# Shaping a nanobody against a bacterial nucleoside triphosphate pyrophosphatase

A methionine on a helix marks this site on a bacterial nucleoside triphosphate pyrophosphatase, with a loop, a strand and other helices nearby. The binder is a nanobody of 122 residues.

Target sequence: MSEAPSPRLVLASRSPQRRRILELLGVPFAVRVAEVDEHDLGDPTEAALANARRKARAVAGQLEHSVRQGADGHAERAGRRSKGAQSLSTDAPSLSELPILASDTVVALDGQVLGAPARPAEAARFLRALSGRRHEVVSAVCLLVPGACERTAVSGAQVQFRALDEATVAWYVASREWQGRAGGYAIQLRGMALVERLEGDPTAVVGLPVPALLELWPGLLHGEPPPPA

Starting nanobody: QVQLVESGGGLVQPGGSLRLSCAASGRISFGFNSILMAWFRQAPGQGLEAVATIFGILDLEYYADSVKGRFTISRDNSKNTLYLQMNSLRAEDTAVYYCAALFYSDGGKLYWGQGTLVTVSS

This is the structural model for those sequences.
Amino acid sequence: MSEAPSPRLVLASRSPQRRRILELLGVPFAVRVAEVDEHDLGDPTEAALANARRKARAVAGQLEHSVRQGADGHAERAGRRSKGAQSLSTDAPSLSELPILASDTVVALDGQVLGAPARPAEAARFLRALSGRRHEVVSAVCLLVPGACERTAVSGAQVQFRALDEATVAWYVASREWQGRAGGYAIQLRGMALVERLEGDPTAVVGLPVPALLELWPGLLHGEPPPPA
Amino acid sequence: QVQLVESGGGLVQPGGSLRLSCAASGRISFGFNSILMAWFRQAPGQGLEAVATIFGILDLEYYADSVKGRFTISRDNSKNTLYLQMNSLRAEDTAVYYCAALFYSDGGKLYWGQGTLVTVSS
């Protein structure tokens, strides 16, 4: 009798949208994040793939290092009962044995990557640049199974914005939905109103491309392990 | 030829409930060839606000923070209708509510309904 289901994968992302998608799919997961330098140079697809791999590998390295050092969470040891119940402190499944899922999303206009804006003025500048134009959104997933080769897939969409007047730009920037989002918008919320047309995978625009994920892991929703590399 | 028509708006007291409907007509259905379906609202003198969205492929739902736990978006494919169940209504929910949808079969074009007014007042 388990209080919570054991995680089936480690999500290498802090993104609330990516966590939300896994939650809605009913997949139990643990979150681990490693600081990595994201590189948005060159081809948008290659940038998304490279960043997703880098995130997965960094988390794998963290988990492997923790096992070697015996550096269980300091809070877990401090939270052990004074009775010294050793099995309780080590009963948690080893996260280092779980598949690691990472994702990266790139927005590109004329081949130039638009990252996540840091300030309202940058968000406004991105919206003005995208106004009335078609841009690409590419999301990559990387599934790294410990002891096996990593596997990757991409999915994408072409997004056409309607022409945006300054009142619309101000309205969207004031919503703060642009924060932490490649390209400075969130299609699932107010950002839908900026869009005239979308062709392709809308989950790629949100940031976790579900079709690509299920291509890599067809039995994910049925509780099956990932296929071998 | 796709038309989205909202209904179910009206006057309701604070704490009350209301269910909005959005019927799609033409060659398009909410169930089989929809990409995104959403409810938006616009209060007098305010900008447009996204209320709730469904992604069609996995029926994934998103809600604005202001309505989480009170509103539920859903669809009924047999009636080709999108719903918004609104519970625990507040004066701040007073707005014109719009249905919006993106459909695969029409190249991903975004369609809007004409809106239905919800007034929450004592």

All structures and binding effects here are computed, and none is measured. Numbering runs sequentially along each chain, not by an antibody scheme. Every replacement is made in the binder, on the running best, which at first is the starting nanobody.

## Design 1

Q: Do leucine in place of Ile35, arginine in place of Tyr62 and glutamine in place of Gly108 help or hurt?

A: They are predicted to hurt badly. The original residues span the binding loops: Ile35 in CDR1 rests on target Pro202, Tyr62 in CDR2 meets target Gln188, and Gly108 in CDR3 pairs backbones with target Leu198. The variant has no reliable modelled position, so the damage cannot be traced to one contact.

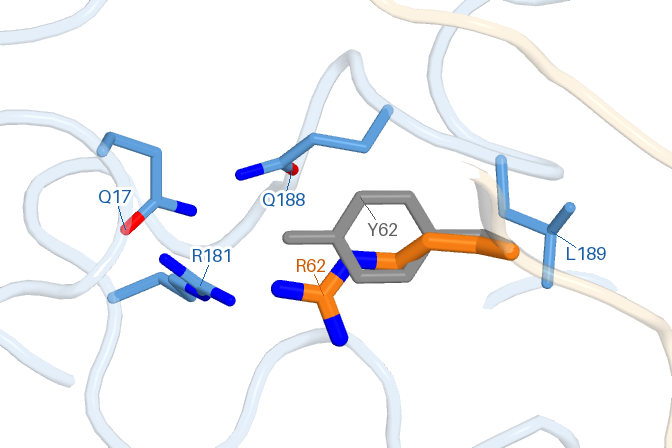
Arginine (orange) in place of Tyr62 (gray) near target Gln17, Gln188 and Leu189 (blue), with the old binder overlaid on the new pose. Each close-up shows one of several predicted models, with close polar atoms joined by dashes; only those that persist from model to model count as bonds in the text.

## Design 2

Q: Would serine in place of Tyr62 likely compromise the binder's hold?

A: Unlikely; the predicted hold stays about the same. The short serine gives up tyrosine's packing against target Gln188, while binder Leu60 gains contact with target Arg20, perhaps compensating. Tyrosine stays.

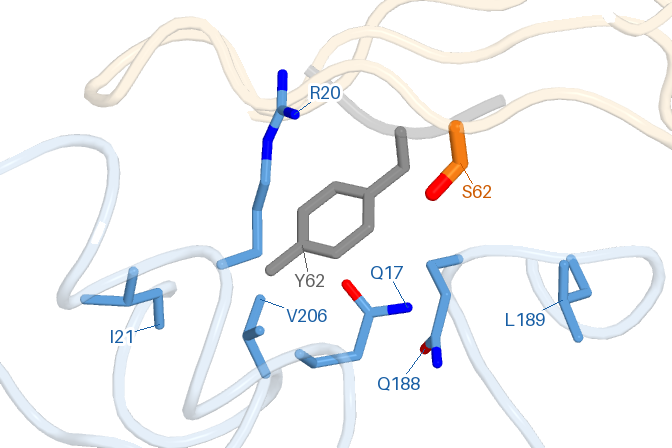
Serine in place of Tyr62, with target Gln17, Arg20 and Gln188.

## Design 3

Q: With leucine in place of Ala38, glutamine in place of Thr53 and aspartate in place of Glu61, should we expect improvement?

A: No, expect a steep decline. In the running best, Ala38 in CDR1 sits against target Met192. In CDR2, Thr53 hydrogen-bonds to the backbone of target Gln188, and the Glu61 backbone bonds to target Arg20. Larger side chains at 38 and 53 may crowd this patch, but no dependable complex emerges to confirm it.

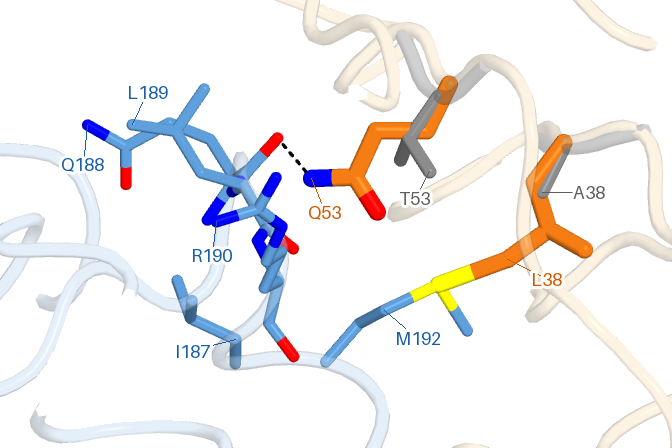
Glutamine in place of Thr53 and leucine in place of Ala38 near target Gln188 and Met192, with the old binder overlaid on the new pose.

## Design 4

Q: How do isoleucine in place of Phe55, phenylalanine in place of Leu60 and valine in place of Gly108 alter the interaction?

A: The predicted interaction is greatly diminished, and the binder's placement becomes uncertain. Beforehand, Phe55 in CDR2 lies against target Gln188 and Val206, Leu60 meets target Leu24, and Gly108 bonds to target Leu198. The newcomers are all hydrophobic, so shape may be the problem.

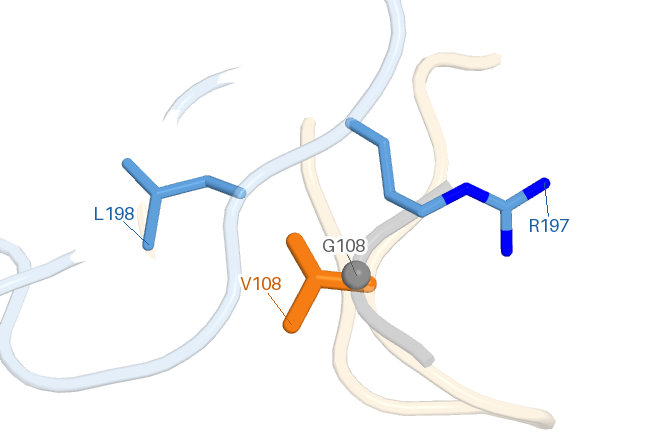
Valine in place of Gly108, with target Arg197 and Leu198.

## Design 5

Q: Is leucine in place of Tyr62 harmful or helpful?

A: Neither, according to the prediction. Leucine keeps the contact with target Gln188 and reaches target Arg20, as binder Leu60 now does too. The ring seems dispensable in this setting, but the starting nanobody remains the running best.

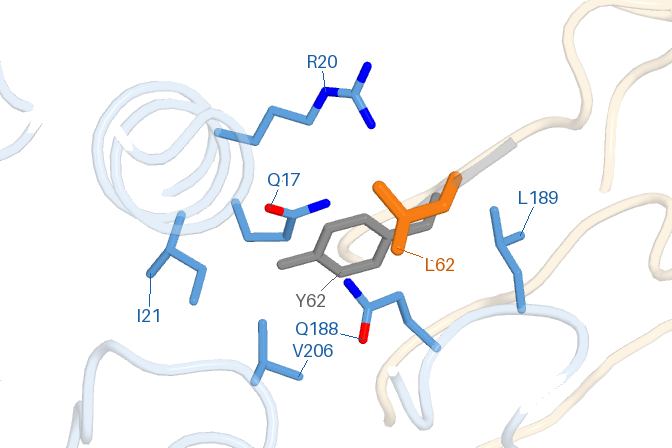
Leucine in place of Tyr62, with target Arg20 and Gln188.

## Design 6

Q: Do histidine in place of Thr53, aspartate in place of Glu61 and aspartate in place of Gly108 help or hurt?

A: They hurt predicted binding severely. The old residues hydrogen-bond to target Gln188, Arg20 and Leu198, respectively, and the new ones cannot be placed reliably. Histidine may be too bulky, or glycine's flexibility may be missed, but the effects cannot be separated.

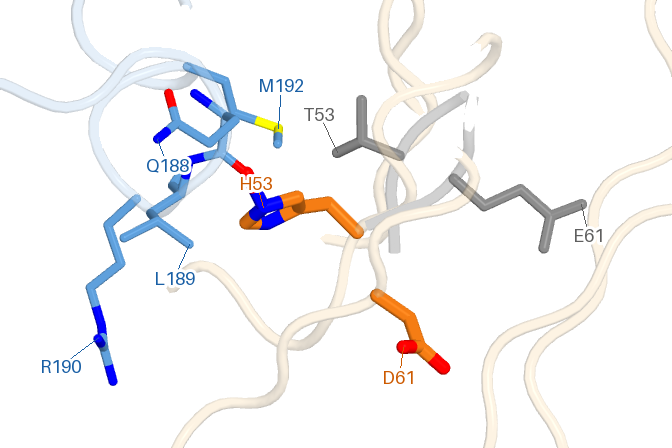
Histidine in place of Thr53 and aspartate in place of Glu61, with target Gln188, Leu189, Arg190 and Met192.

## Design 7

Q: Would phenylalanine in place of Leu58, valine in place of Ala101 and histidine in place of Asp106 likely loosen the hold?

A: Unlikely; the computed hold hardly changes. In CDR2, phenylalanine keeps leucine's contact with target Val210 and adds target Leu24 and Thr203. CDR3 positions 101 and 106 still only graze target Met192 and Arg197. The extra packing brings no net gain, and the set is not kept.

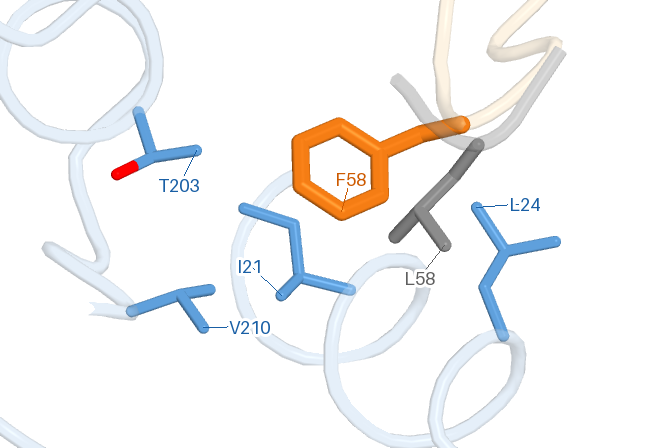
Phenylalanine in place of Leu58 near target Leu24, Thr203 and Val210, with the old binder overlaid on the new pose.

## Design 8

Q: If we introduce phenylalanine in place of Tyr104, should the binder improve?

A: Yes, improvement is expected. This CDR3 tyrosine only brushes target Gly200 and Pro202, whereas phenylalanine settles against the proline. Losing the hydroxyl plausibly suits that nonpolar ring. Binder Thr53, Leu60 and Tyr62 also gain packing against target Gln188, Arg20 and Gln17, respectively. This becomes the running best.

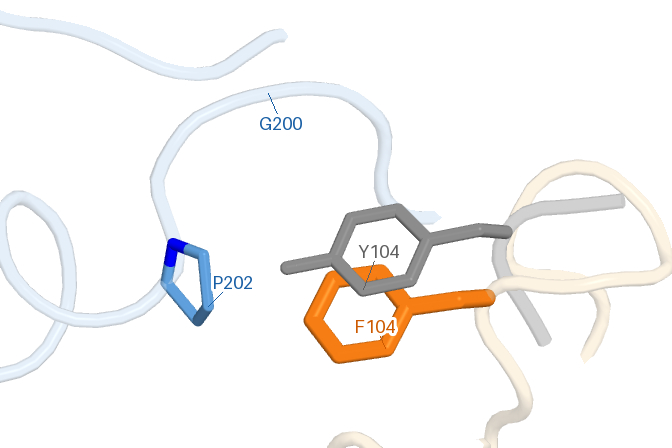
Phenylalanine in place of Tyr104, with target Gly200 and Pro202.

## Design 9

Q: How do arginine in place of Ser34, valine in place of Leu102 and proline in place of Asp106 alter the interaction?

A: The predicted interaction is greatly enhanced. In CDR1, Ser34 has no lasting contact, but the long arginine hydrogen-bonds to the backbone of target Gly200 and lies against target Pro202. In CDR3, Leu102 skims target Met192 and Leu198, while valine packs against Leu198. Pro106 trades a backbone hydrogen bond to target Arg197 for contact with target Glu199, and may stiffen the loop.

Elsewhere, binder Thr53 shifts its hydrogen bond from target Gln188 to Leu189, and binder Phe40 and Ile57 gain target Leu189 and Thr203. Binder Ile35 and Leu48 lose their packing against target Pro202 and Trp171. The replacements share the credit, and all join Phe104 in the running best.

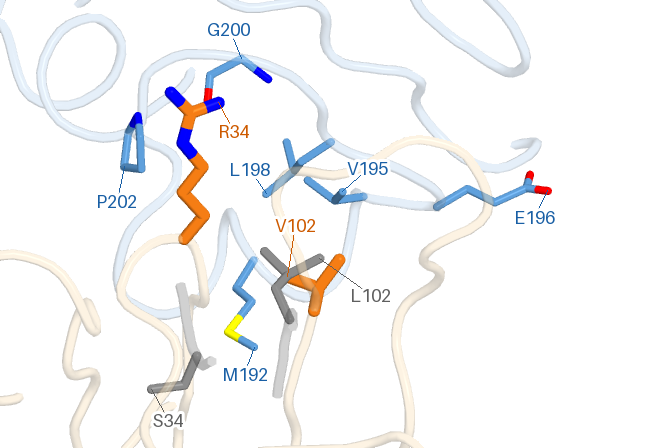
Valine in place of Leu102 and arginine in place of Ser34, with target Met192, Leu198, Gly200 and Pro202.

## Design 10

Q: Are serine in place of Arg34, aspartate in place of Ser105 and glutamine in place of Gly107 harmful or helpful?

A: Very harmful, by prediction, with no trustworthy bound arrangement. The set removes the arginine that reaches target Gly200 and Pro202. It also alters CDR3, where Ser105 and Gly107 bond through their backbones to target Leu198 and Arg197. Aspartate might additionally repel target Glu199.

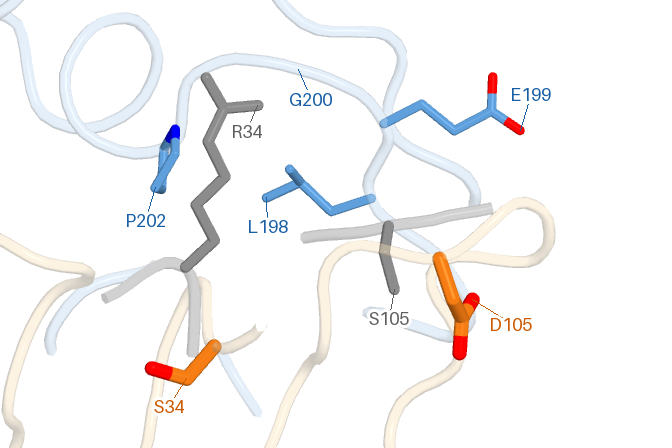
Serine in place of Arg34 and aspartate in place of Ser105, with target Leu198, Glu199, Gly200 and Pro202.

## Design 11

Q: Do alanine in place of Val102, serine in place of Pro106 and arginine in place of Lys109 help or hurt?

A: They are predicted to hurt greatly. Binder Val102 and Pro106 rest on target Leu198 and Glu199, while Lys109 scarcely reaches target Glu196 and Arg197. Thinner packing and a looser CDR3 could be responsible, though the new complex is too uncertain to tell.

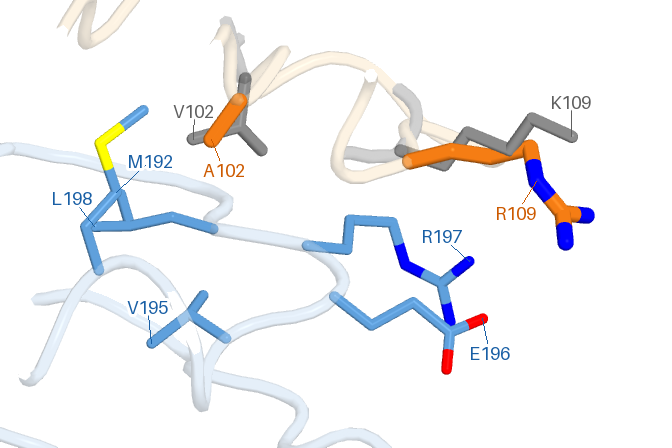
Alanine in place of Val102 and arginine in place of Lys109, with target Glu196, Arg197 and Leu198.

## Design 12

Q: Would leucine in place of Tyr62 likely compromise the hold of the current running best?

A: Yes, the predicted hold weakens sharply. Tyrosine now touches target Gln17, Gln188 and Leu189. Leucine keeps only Gln188, and binder Leu60 loses target Ile21. The same replacement is neutral in Design 5, which suggests that the ring matters more once it has these wider contacts.

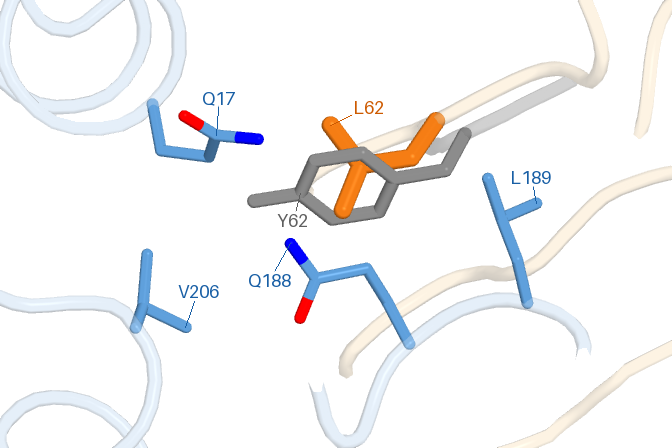
Leucine in place of Tyr62, with target Gln17, Gln188 and Leu189.

## Design 13

Q: With glutamine in place of Val102, tyrosine in place of Phe104 and tryptophan in place of Leu110, should we expect improvement?

A: No, expect a large decline. In the running best, Val102 meets target Leu198, and Phe104 nestles among target Leu198, Glu199, Gly200, Pro202 and Val205. Binder Leu110 touches target Met192 and pairs backbones with target Glu196. Added polarity and bulk may spoil this CDR3 fit, but the variant finds no convincing position.

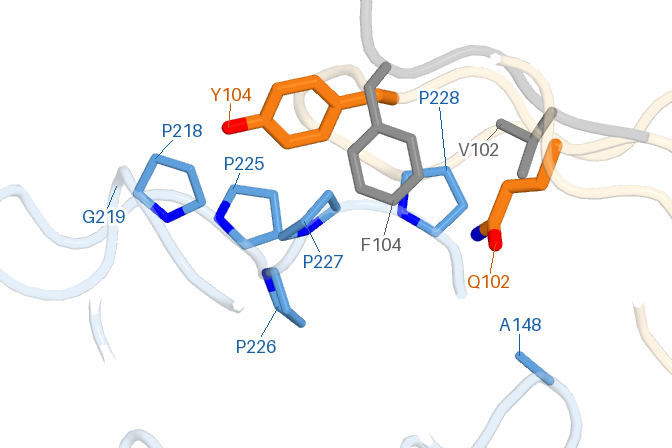
Tyrosine in place of Phe104 and glutamine in place of Val102 near target Ala148, Pro218 and Pro225, with the old binder overlaid on the new pose.

## Design 14

Q: How does serine in place of Gly56 alter the interaction?

A: The modelled interaction is diminished. Neither residue makes steady contact with the target, so contacts do not explain the loss. Glycine may allow a CDR2 backbone shape that serine disfavors.

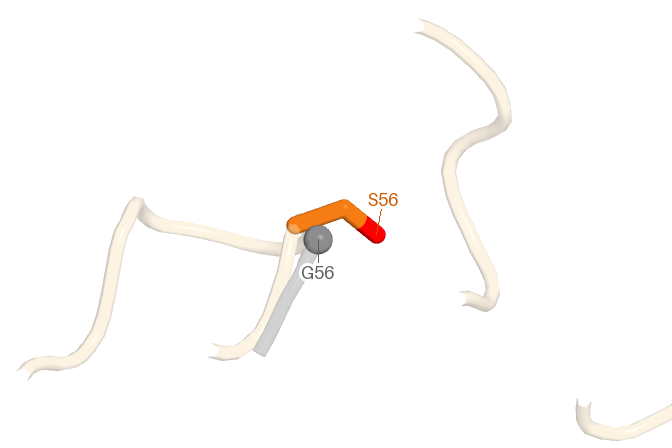
Serine in place of Gly56, with no target residue close enough to draw.

## Design 15

Q: Are valine in place of Ile57, arginine in place of Phe103 and serine in place of Gly108 harmful or helpful?

A: Markedly harmful, the prediction suggests. Ile57 in CDR2 leans on target Pro202 and Thr203, while binder Phe103 and Gly108 only skim the target strand around Leu198. Reduced packing or a reshaped CDR3 could be the cause, but the new contacts cannot be read with confidence.

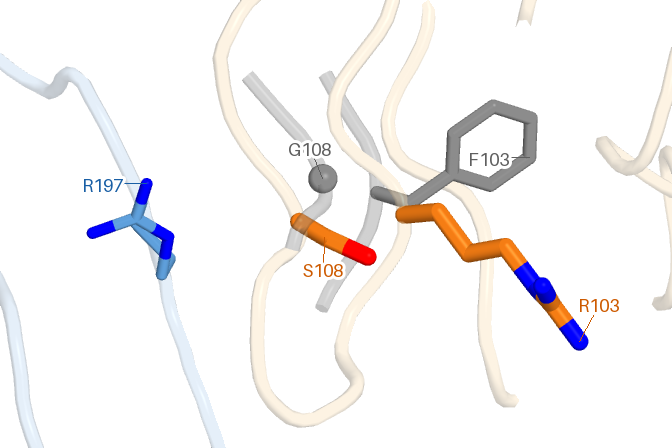
Serine in place of Gly108 and arginine in place of Phe103, with target Arg197.

## Design 16

Q: Does arginine in place of Ser105 help or hurt?

A: Neither, as computed. Both residues pair backbones with target Leu198, a bond that needs no particular side chain, which may explain the tolerance. Serine stays in CDR3.

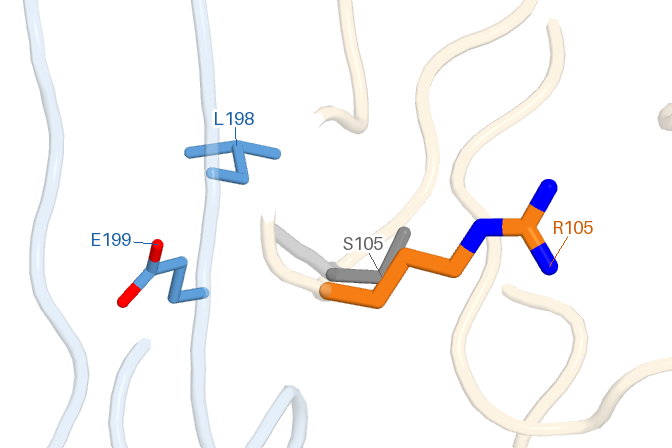
Arginine in place of Ser105, with target Leu198 and Glu199.

## What this target wants

Design 9 is the overall best, with far better predicted binding than the start and a confidently modelled interface. It carries Arg34, Val102, Phe104 and Pro106.

Final sequence: QVQLVESGGGLVQPGGSLRLSCAASGRISFGFNRILMAWFRQAPGQGLEAVATIFGILDLEYYADSVKGRFTISRDNSKNTLYLQMNSLRAEDTAVYYCAAVFFSPGGKLYWGQGTLVTVSS

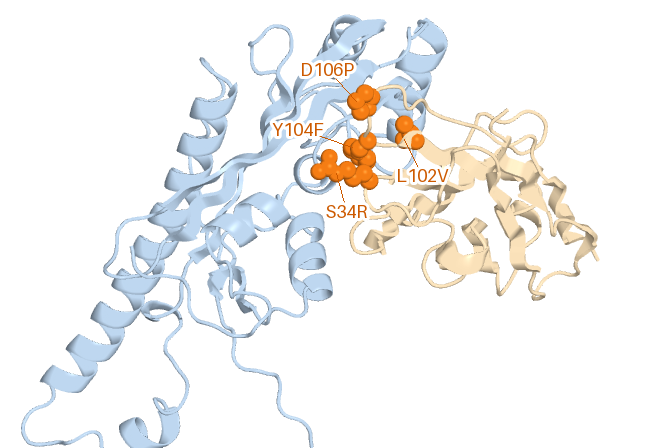
The final complex, with the target pale blue, the binder pale orange and side chains that differ from the start as orange spheres.

The predictions favor a hydrophobic surround for target Met192, supplied by binder Leu36, Ala38, Phe40 and Leu110. In CDR2, nonpolar Phe55, Ile57, Leu58 and Leu60 cover the target helices, while the small, hydrogen-bonding Thr53 and aromatic Tyr62 engage target Gln188 and Leu189.

Along the target strand, they favor backbone hydrogen bonds from binder positions 105, 107 and 110, and phenylalanine over tyrosine at 104. A long hydrogen-bond donor at 34, a compact valine at 102 and proline at 106 are favored as a group.

They argue against serine at binder position 56 and, in the final setting, leucine at 62. Enlarging Thr53 or replacing Gly108 also looks risky, although that evidence comes only from combined replacements.